Client: The target is a plant O-methyltransferase dimerisation domain-containing protein from Brassicaceae.

Target sequence: MNSTQIPPDEDEEDMLLAMQLIGLRIVPYAIKTAIELDLLEIIAKAGPLGTHLSPLDLASKVAARNPDAPMMIDRLLRLLSAYSVCTCKLVNDKEGKEFRIYGLGKAGRKLIKDEDRFSLASTLRFTNPKFEGDMWYE

Starting minibinder: MKRLSREQLKERFRRLWRRLLRSNGVLEQFVDEGAEDAVEALEAYVDESGEEDSDVPILTVTAELQFLILDLVAESHEARQ

The predicted pose of the binder on its target:
């Protein structure tokens, strides 16, 4: 480790680290939101492993008050599919328009309740306060 | 720090953003587009703010563009299958 000056390549590494740290909390926050909305449990109960639901179906099942809830659920679960919390499939509606449907992913299986033992989802809920409204991104 | 010209700042930001996107798992086919979108946002910020410290625009715009990163991560995941 050099002692008195920041070399140009180390200065760039420091900046990259700062940029990465700015974004670190978004994925855990997205997971917390999905758990608080019960989205993973809804998918898990909808059918056997591999069952997928649309954002519209999910918004309906959570009795969402926000008319933008299907779009917000779509963005949330799309993000979480990149981290294996959900799986995502592209499908077409009757007019050929693409939309996404979501299933339970490998990490998501660990986040649903287990009757026999403590679950990680319970730990995350304990460390984060509940919301009364739909304020989870705003 | 007022050491970088507009073009030097853009090039530094582009280079850093390409690295940031790659470190988040964004596929190479999306990295250049993502970095250019970020540079456009940086230009707009600098034009409006008049900020002369080179590091402030980099960090501020990066914080504002977290959803761009997430969209490209999701798009990269979809492209993998």
């Amino acid at each position: 480790m050099n002692s008195t000056q920041i070399p140009p390549d180390e200065d760039e590494e420091d900046m990259l680290l700062a940029m990465q740290l700015i974004g670190l909390r978004i994925v855990p926050y997205a997971i917390k939101t999905a758990i608080e909305l019960d989205l993973l449990e809804i998918i898990a109960k909808a059918g056997p492993l591999g069952t997928h639901l649309s954002p519209l179906d999910l918004a309906s099942k959570v009795a969402a008050r926000n008319p933008d809830a299907p779009m917000m659920i779509d963005r949330l679960l799309r993000l979480l599919s990149a981290y294996s919390v959900c799986t995502c499939k592209l499908v077409n509606d009757k007019e050929g328009k693409e939309f996404r449907i979501y299933g339970l992913g490998k990490a998501g299986r660990k986040l649903i309740k287990d009757e026999d033992r403590f679950s990680l989802a319970s730990t995350l809920r304990f460390t984060n306060p509940k919301f009364e409204g739909d304020m989870w991104y705003e | 720090m007022k050491r970088l010209s507009r073009e030097q700042l853009k090039e530094r930001f582009r280079r850093l953003w390409r690295r940031l996107l790659r470190s988040n798992g964004v596929l190479e086919q999306f990295v250049d587009e993502g970095a250019e979108d970020a540079v456009e946002a940086l230009e707009a910020y600098v034009d409006e703010s008049g900020e002369e410290d080179s590091d402030v625009p980099i960090l501020t715009v990066t914080a504002e563009l977290q959803f761009l990163i997430l969209d490209l991560v999701a798009e990269s995941h979809e492209a993998r299958q």

Consultant: Every structure and effect on binding here comes from computation, not experiment.

Client: The first round gives the binder tryptophan in place of Asn24 and glycine in place of Leu70. What happens?

Consultant: The pair is predicted to be highly advantageous and becomes the running best. On binder helix 1, Asn24 only grazes target Tyr83, whereas tryptophan lies against target Gly23 and Ile26. On helix 3, glycine gives up most of leucine's contact with target Leu79, but binder Phe67, Ile69 and Val73 gain contacts with target Arg75, Ile26 and Leu79, respectively. The ring may cover exposed surface while glycine lets the helix settle closer, though neither can be credited alone.

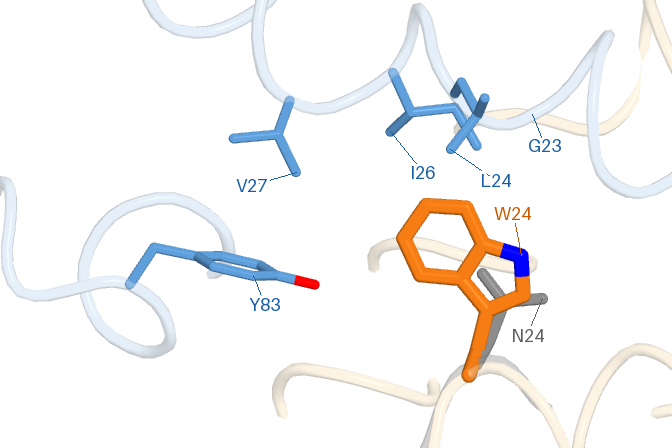
Tryptophan (orange) in place of Asn24 (gray), with target Gly23, Leu24, Ile26, Val27 and Tyr83 in blue. Each close-up shows one of several predicted models, with close polar atoms joined by dashes; some don't hold up in repeat predictions, and the text doesn't count them.

Client: What about asparagine in place of Ser23 and valine in place of Ile69?

Consultant: That is predicted to be very damaging. Asparagine keeps the hydrogen bond to target Gln20, but valine loses target Ile26, and binder Val73 slips off target Leu79. Lost hydrophobic packing is a plausible cause.

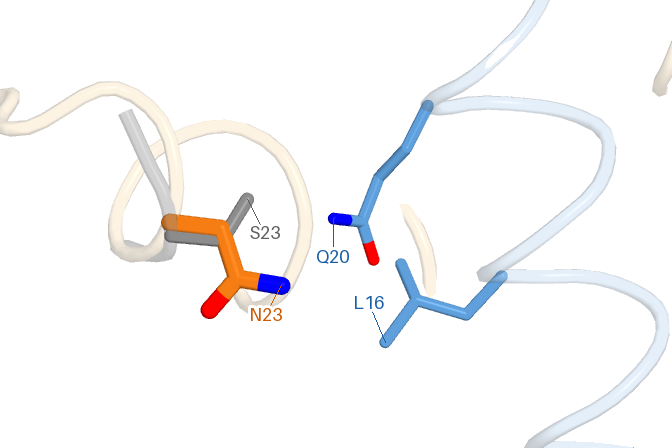
Asparagine in place of Ser23, beside target Leu16 and Gln20.

Client: And valine in place of Leu20, with isoleucine in place of Ser23?

Consultant: Severely damaging, the prediction says. In the running best, Leu20 touches target Leu16, Met19 and Gln20, and Ser23 hydrogen-bonds to that glutamine. Isoleucine cannot make this bond, and two beta-branched residues may strain the helix, but the variant has no reliable placement to confirm either idea.

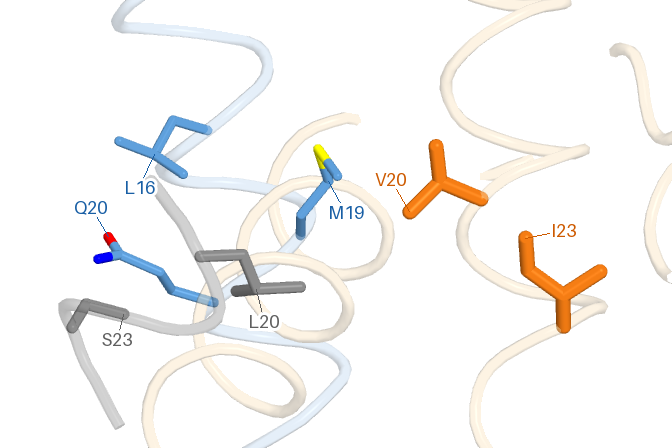
Valine in place of Leu20 and isoleucine in place of Ser23, overlaid on the earlier pose near target Leu16, Met19 and Gln20.

Client: How do valine in place of Arg12 and phenylalanine in place of Leu59 fare?

Consultant: They are predicted to be strongly damaging, leaving the binding arrangement uncertain. Valine cannot keep arginine's salt bridge to target Asp11, and phenylalanine may be too bulky where leucine meets target Met15 and Ile22.

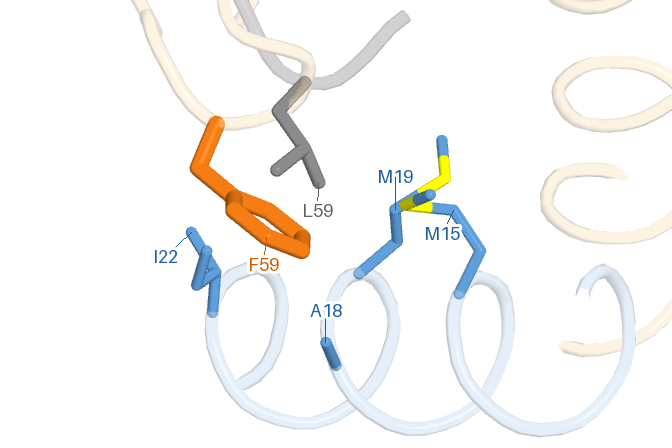
Phenylalanine in place of Leu59, with target Met15, Ala18, Met19 and Ile22.

Client: What does leucine in place of Arg19 do alone?

Consultant: This single mutation is predicted to be very damaging. Arginine rests on target Leu16 and forms a salt bridge with target Glu13. The variant cannot be placed confidently, which suggests that hydrophobic character cannot replace arginine's reach and charge.

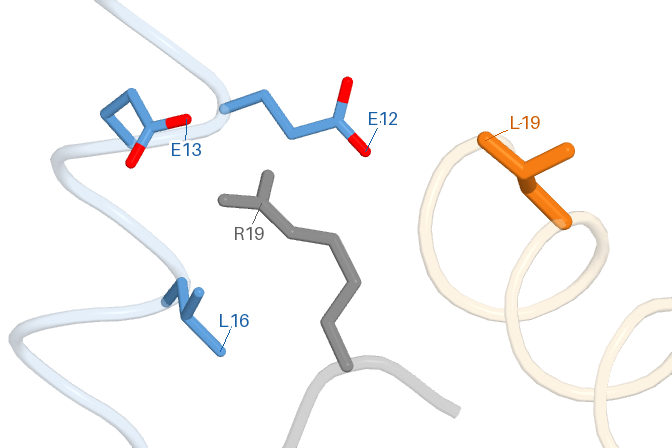
Leucine in place of Arg19, overlaid on the earlier pose near target Glu12, Glu13 and Leu16.

Client: What follows from asparagine in place of Leu20 and aspartate in place of Glu75?

Consultant: These are predicted to be advantageous, and both join the running best. Glu75 scarcely reaches target Arg78, while the shorter aspartate forms a salt bridge with it. Asparagine retains target Met19 but gives up target Leu16 and Gln20, and binder Asp55 comes near the like-charged target Asp11. The new bridge may outweigh those apparent costs, though the mutations are not separated.

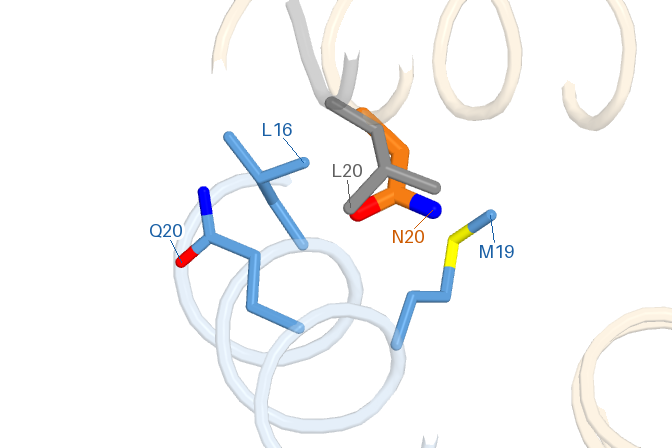
Asparagine in place of Leu20, with target Leu16, Met19 and Gln20.

Client: And isoleucine in place of Gly70, with leucine in place of Ala74?

Consultant: The combination is predicted to be severely damaging, with no dependable bound structure. Gly70 skims target Leu79 and Ala74 sits against target Arg78, so larger side chains may push helix 3 away.

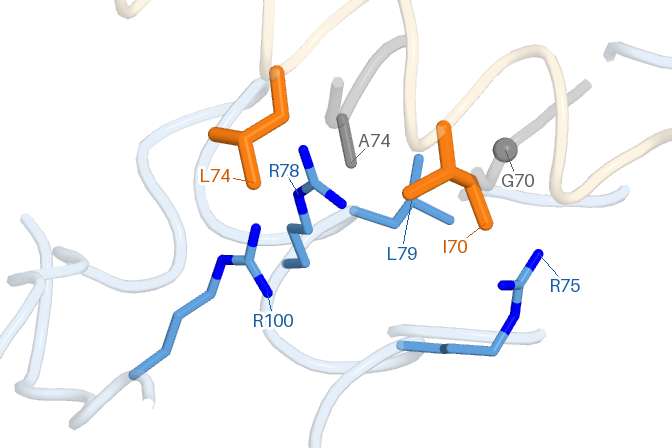
Isoleucine in place of Gly70 and leucine in place of Ala74, near target Arg75, Arg78, Leu79 and Arg100.

Client: How about threonine in place of Val56?

Consultant: It is predicted to be tolerated, with essentially no change, and is not carried forward. Neither side chain at this helix 3 position makes a lasting target contact, which probably explains the indifference.

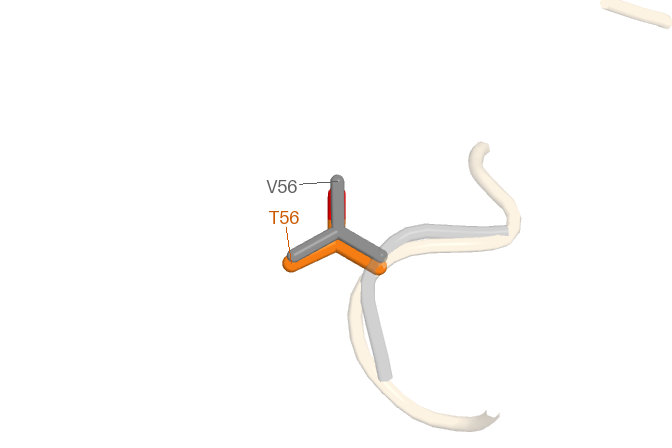
Threonine in place of Val56, with no target residue near enough to draw.

Client: What of glycine in place of Asp75 and lysine in place of Glu78?

Consultant: This round is predicted to be highly damaging. Both binder acids pair with target Arg78, and Glu78 also pairs with target Arg100. The variant's placement is unresolved, but removing one charge and reversing the other probably trades attraction for repulsion.

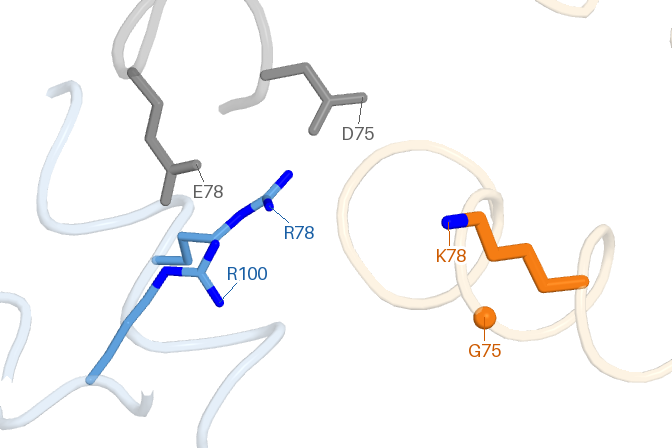
Glycine in place of Asp75 and lysine in place of Glu78, overlaid on the earlier pose near target Arg78 and Arg100.

Client: Suppose the binder has valine in place of Leu68 and glutamine in place of Ile69?

Consultant: The predicted effect is very damaging, and no trustworthy pose emerges. Leu68 only brushes target Arg75, while Ile69 presses on target Ile26. A polar amide at that hydrophobic contact is the likelier problem.

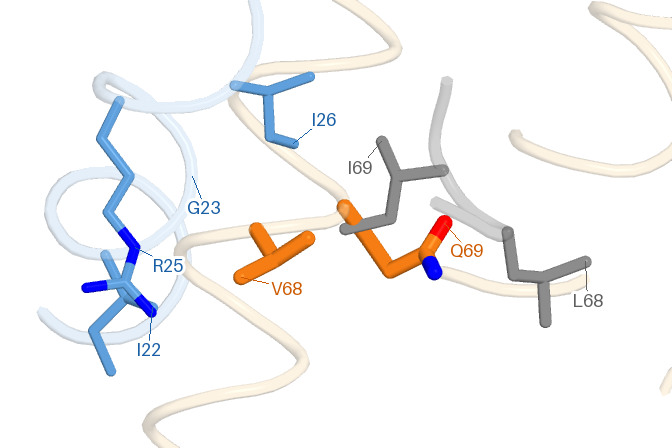
Valine in place of Leu68 and glutamine in place of Ile69, overlaid on the earlier pose near target Ile22, Gly23, Arg25 and Ile26.

Client: And isoleucine in place of the binder's Leu16?

Consultant: That is predicted to be damaging. Both isomers touch target Glu12, Met15, Leu16 and Met19. However, binder Ile58 loses target Met19 and binder Leu59 loses target Ala18, even as binder Trp17 reaches that methionine. Branching nearer the backbone may disturb the neighbouring packing.

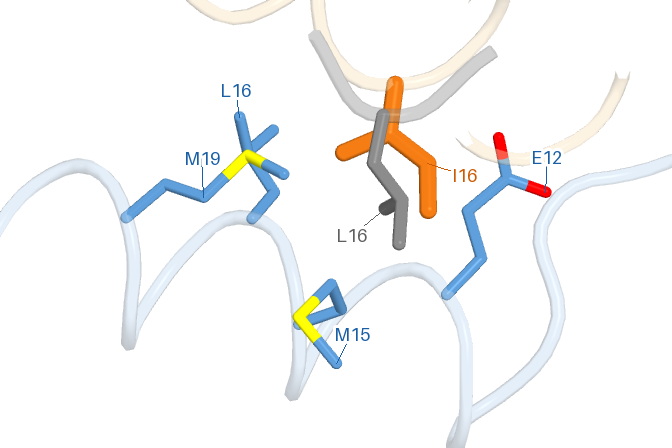
Isoleucine in place of binder Leu16, among target Glu12, Met15, Leu16 and Met19.

Client: What happens with asparagine in place of Trp24 and histidine in place of Phe67?

Consultant: Together they are predicted to be strongly damaging. Restoring asparagine removes the contacts with target Gly23 and Ile26. Phe67, which in this running best lies against target Phe131, Met135 and Trp136, becomes a histidine that merely grazes target Ile26 and Arg75. Either loss of hydrophobic surface could matter.

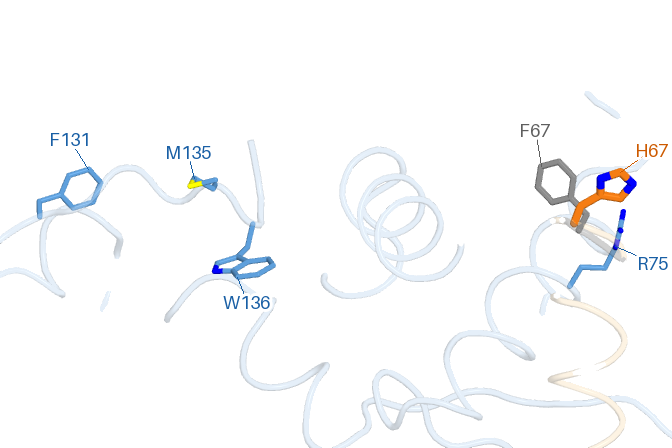
Histidine in place of Phe67, with target Arg75, Phe131, Met135 and Trp136.

Client: How about histidine in place of Ile58 and proline in place of Glu78?

Consultant: They are predicted to be severely damaging, and the complex is poorly defined. Histidine may fit badly where isoleucine meets target Met15 and Met19. Proline cannot form the salt bridges to target Arg78 and Arg100, and may also distort the helix.

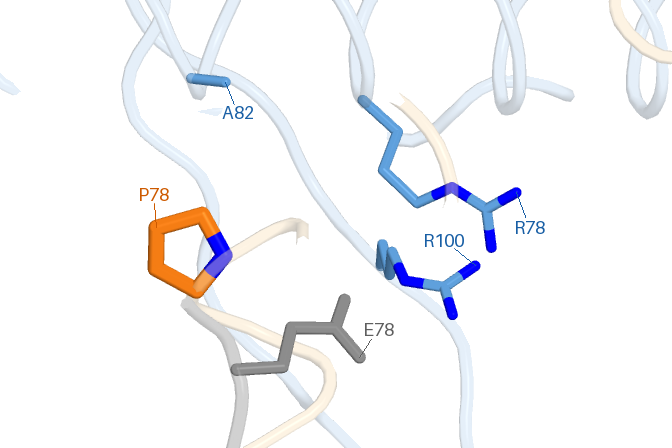
Proline in place of Glu78, near target Arg78, Ala82 and Arg100.

Client: And just asparagine in place of Glu78?

Consultant: Even alone, it is predicted to be very damaging. The salt bridges to target Arg78 and Arg100 dwindle to glancing contacts. This isolates the position and suggests that glutamate's charge, length or both are needed.

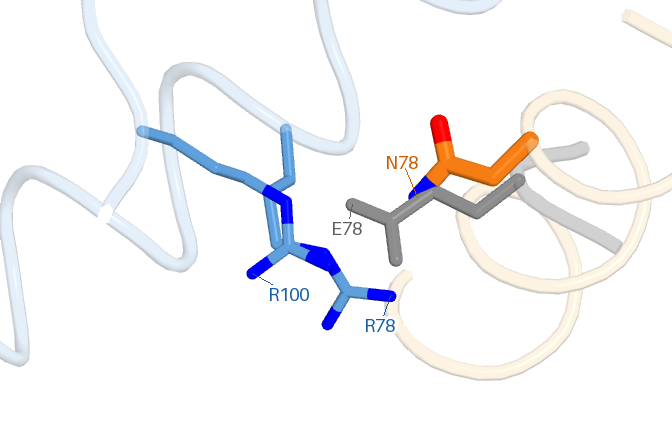
Asparagine in place of Glu78, beside target Arg78 and Arg100.

Client: What about isoleucine in place of Leu59?

Consultant: The swap is predicted to be tolerated, making no real difference, so the running best keeps leucine. Both residues contact target Met15, Ala18 and Ile22, a patch that apparently accepts either aliphatic shape.

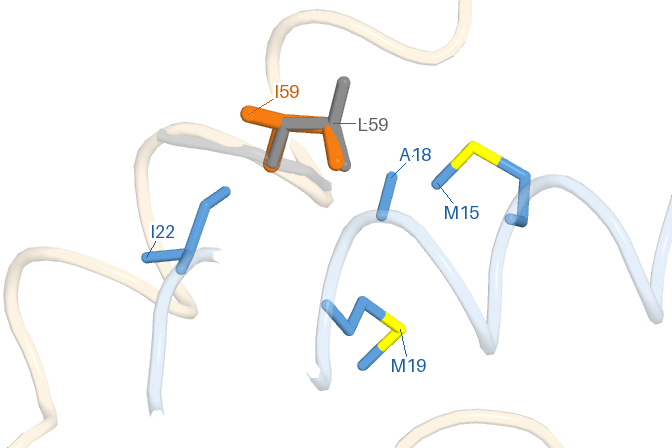
Isoleucine in place of Leu59, with target Met15, Ala18, Met19 and Ile22.

Client: How do tyrosine in place of Leu68 and tryptophan in place of Asp75 compare?

Consultant: They are predicted to be damaging. Tyrosine, like leucine, hardly engages target Arg75, and tryptophan exchanges the salt bridge to target Arg78 for a faint touch. Gains elsewhere, including binder Thr62 against target Ile22, seem not to compensate.

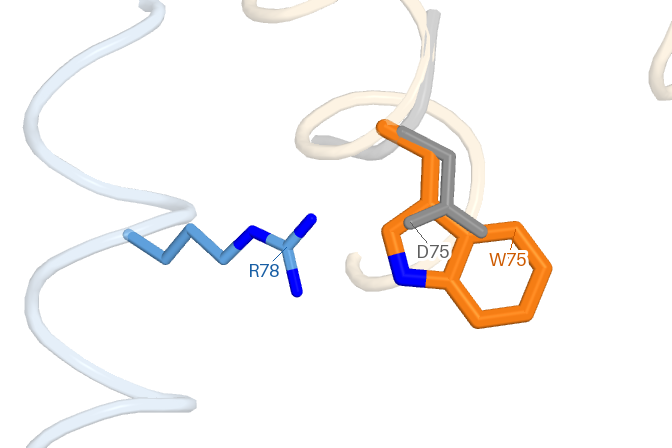
Tryptophan in place of Asp75, beside target Arg78.

Client: And isoleucine in place of Val73?

Consultant: This mutation is predicted to be advantageous and enters the running best. Isoleucine keeps valine's contacts with target Leu79 and Tyr83, and its extra carbon may fill the space better. Binder His77 gains packing and a backbone hydrogen bond at target Ser81, while binder Trp24 shifts from target Ile26 to target Leu24.

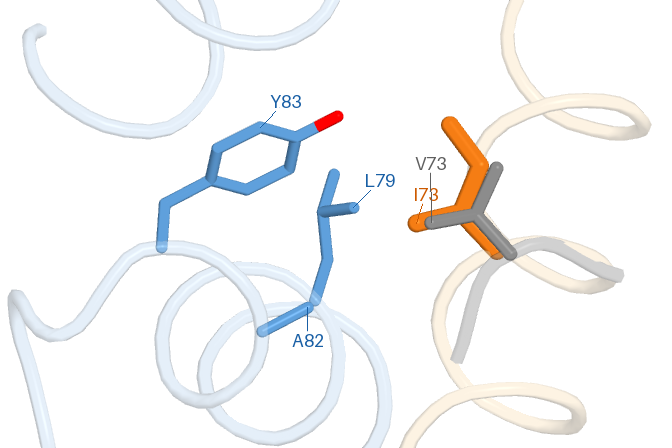
Isoleucine in place of Val73, with target Leu79, Ala82 and Tyr83.

Client: What comes of lysine in place of Arg19 and arginine in place of Ala63?

Consultant: The pair is predicted to be damaging. Lysine still touches target Leu16 but loses the bridge to target Glu13, so positive charge alone may not suffice. Ala63 lightly touches target Ile22 and Arg25, whereas arginine finds no stable partner. Binder Gln66 also loses its hydrogen bond to target Arg25.

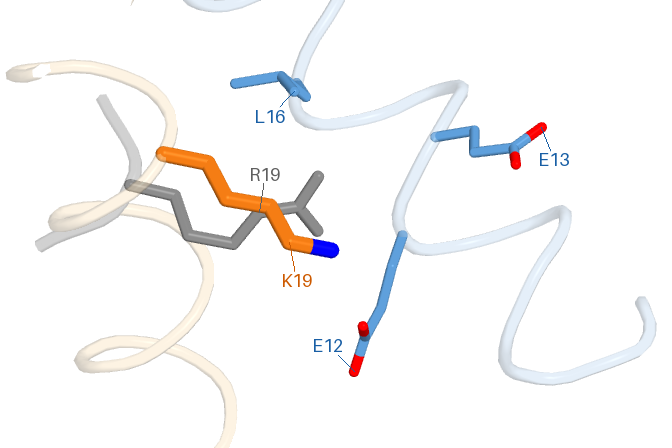
Lysine in place of Arg19, near target Glu12, Glu13 and Leu16.

Client: And leucine in place of Arg15, with tyrosine in place of Arg19?

Consultant: Highly damaging, by prediction, with no credible bound arrangement. These arginines pair with target Glu12 and Glu13, respectively, and neutral replacements probably leave that acidic patch unmatched.

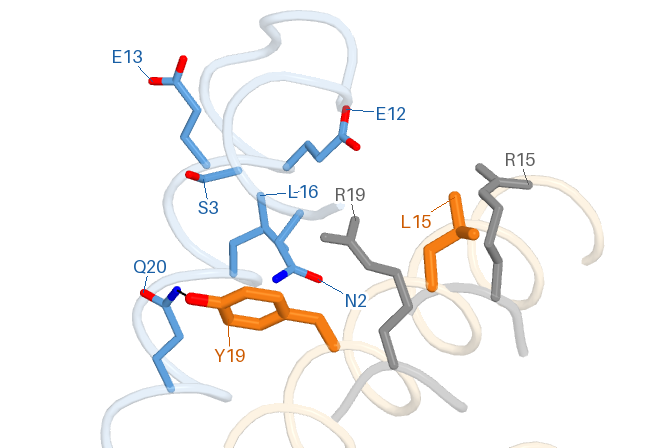
Leucine in place of Arg15 and tyrosine in place of Arg19, with target residues including Glu12, Glu13, Leu16 and Gln20.

Client: Which design is best overall?

Consultant: The one carrying asparagine in place of Leu20, tryptophan in place of Asn24, glycine in place of Leu70, isoleucine in place of Val73 and aspartate in place of Glu75. Its predicted binding is far better than the starting design's, and its interface is modelled with confidence.

Final sequence: MKRLSREQLKERFRRLWRRNLRSWGVLEQFVDEGAEDAVEALEAYVDESGEEDSDVPILTVTAELQFLIGDLIADSHEARQ

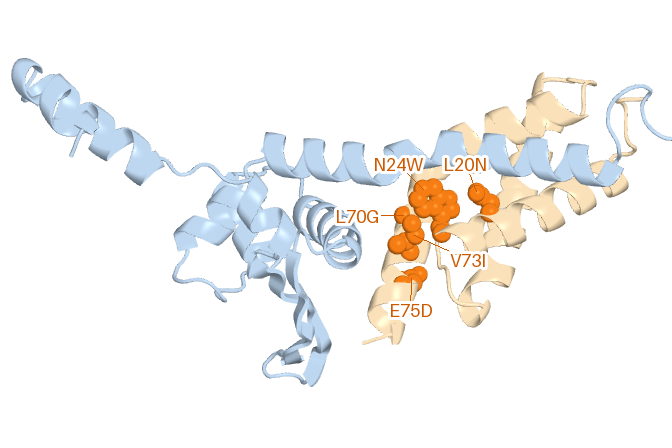
The whole final complex, with the target pale blue, the binder pale orange and side chains that differ from the start as orange spheres.

Client: So what does this target want from a binder?

Consultant: The predictions favor a hydrophobic middle between oppositely charged ends. At one end, binder Arg12, Arg15 and Arg19 meet target Asp11, Glu12 and Glu13. At the other, binder Asp71, Asp75 and Glu78 meet the target's Arg75, Arg78 and Arg100 cluster. Single mutations support binder Arg19 and Glu78 most directly.

Between them, the predictions favor leucine at binder position 16 and aliphatic residues at 58 and 59, covering the patch around target Met15 and Met19. Isoleucine suits binder position 69, against target Ile26, and position 73, against target Leu79 and Tyr83. Binder Ser23, Gln66 and His77 add hydrogen bonds. A large aromatic at binder position 24 and small residues at 70 and 74 also look favorable, though that evidence comes from paired mutations.

The changes to avoid are neutralizing or reversing the charged anchors, shrinking the hydrophobic contact at binder position 69 or making it polar, and crowding the close approach of helix 3. Shape needs checking site by site, since isoleucine for leucine is predicted to be tolerated at binder position 59 but damaging at 16.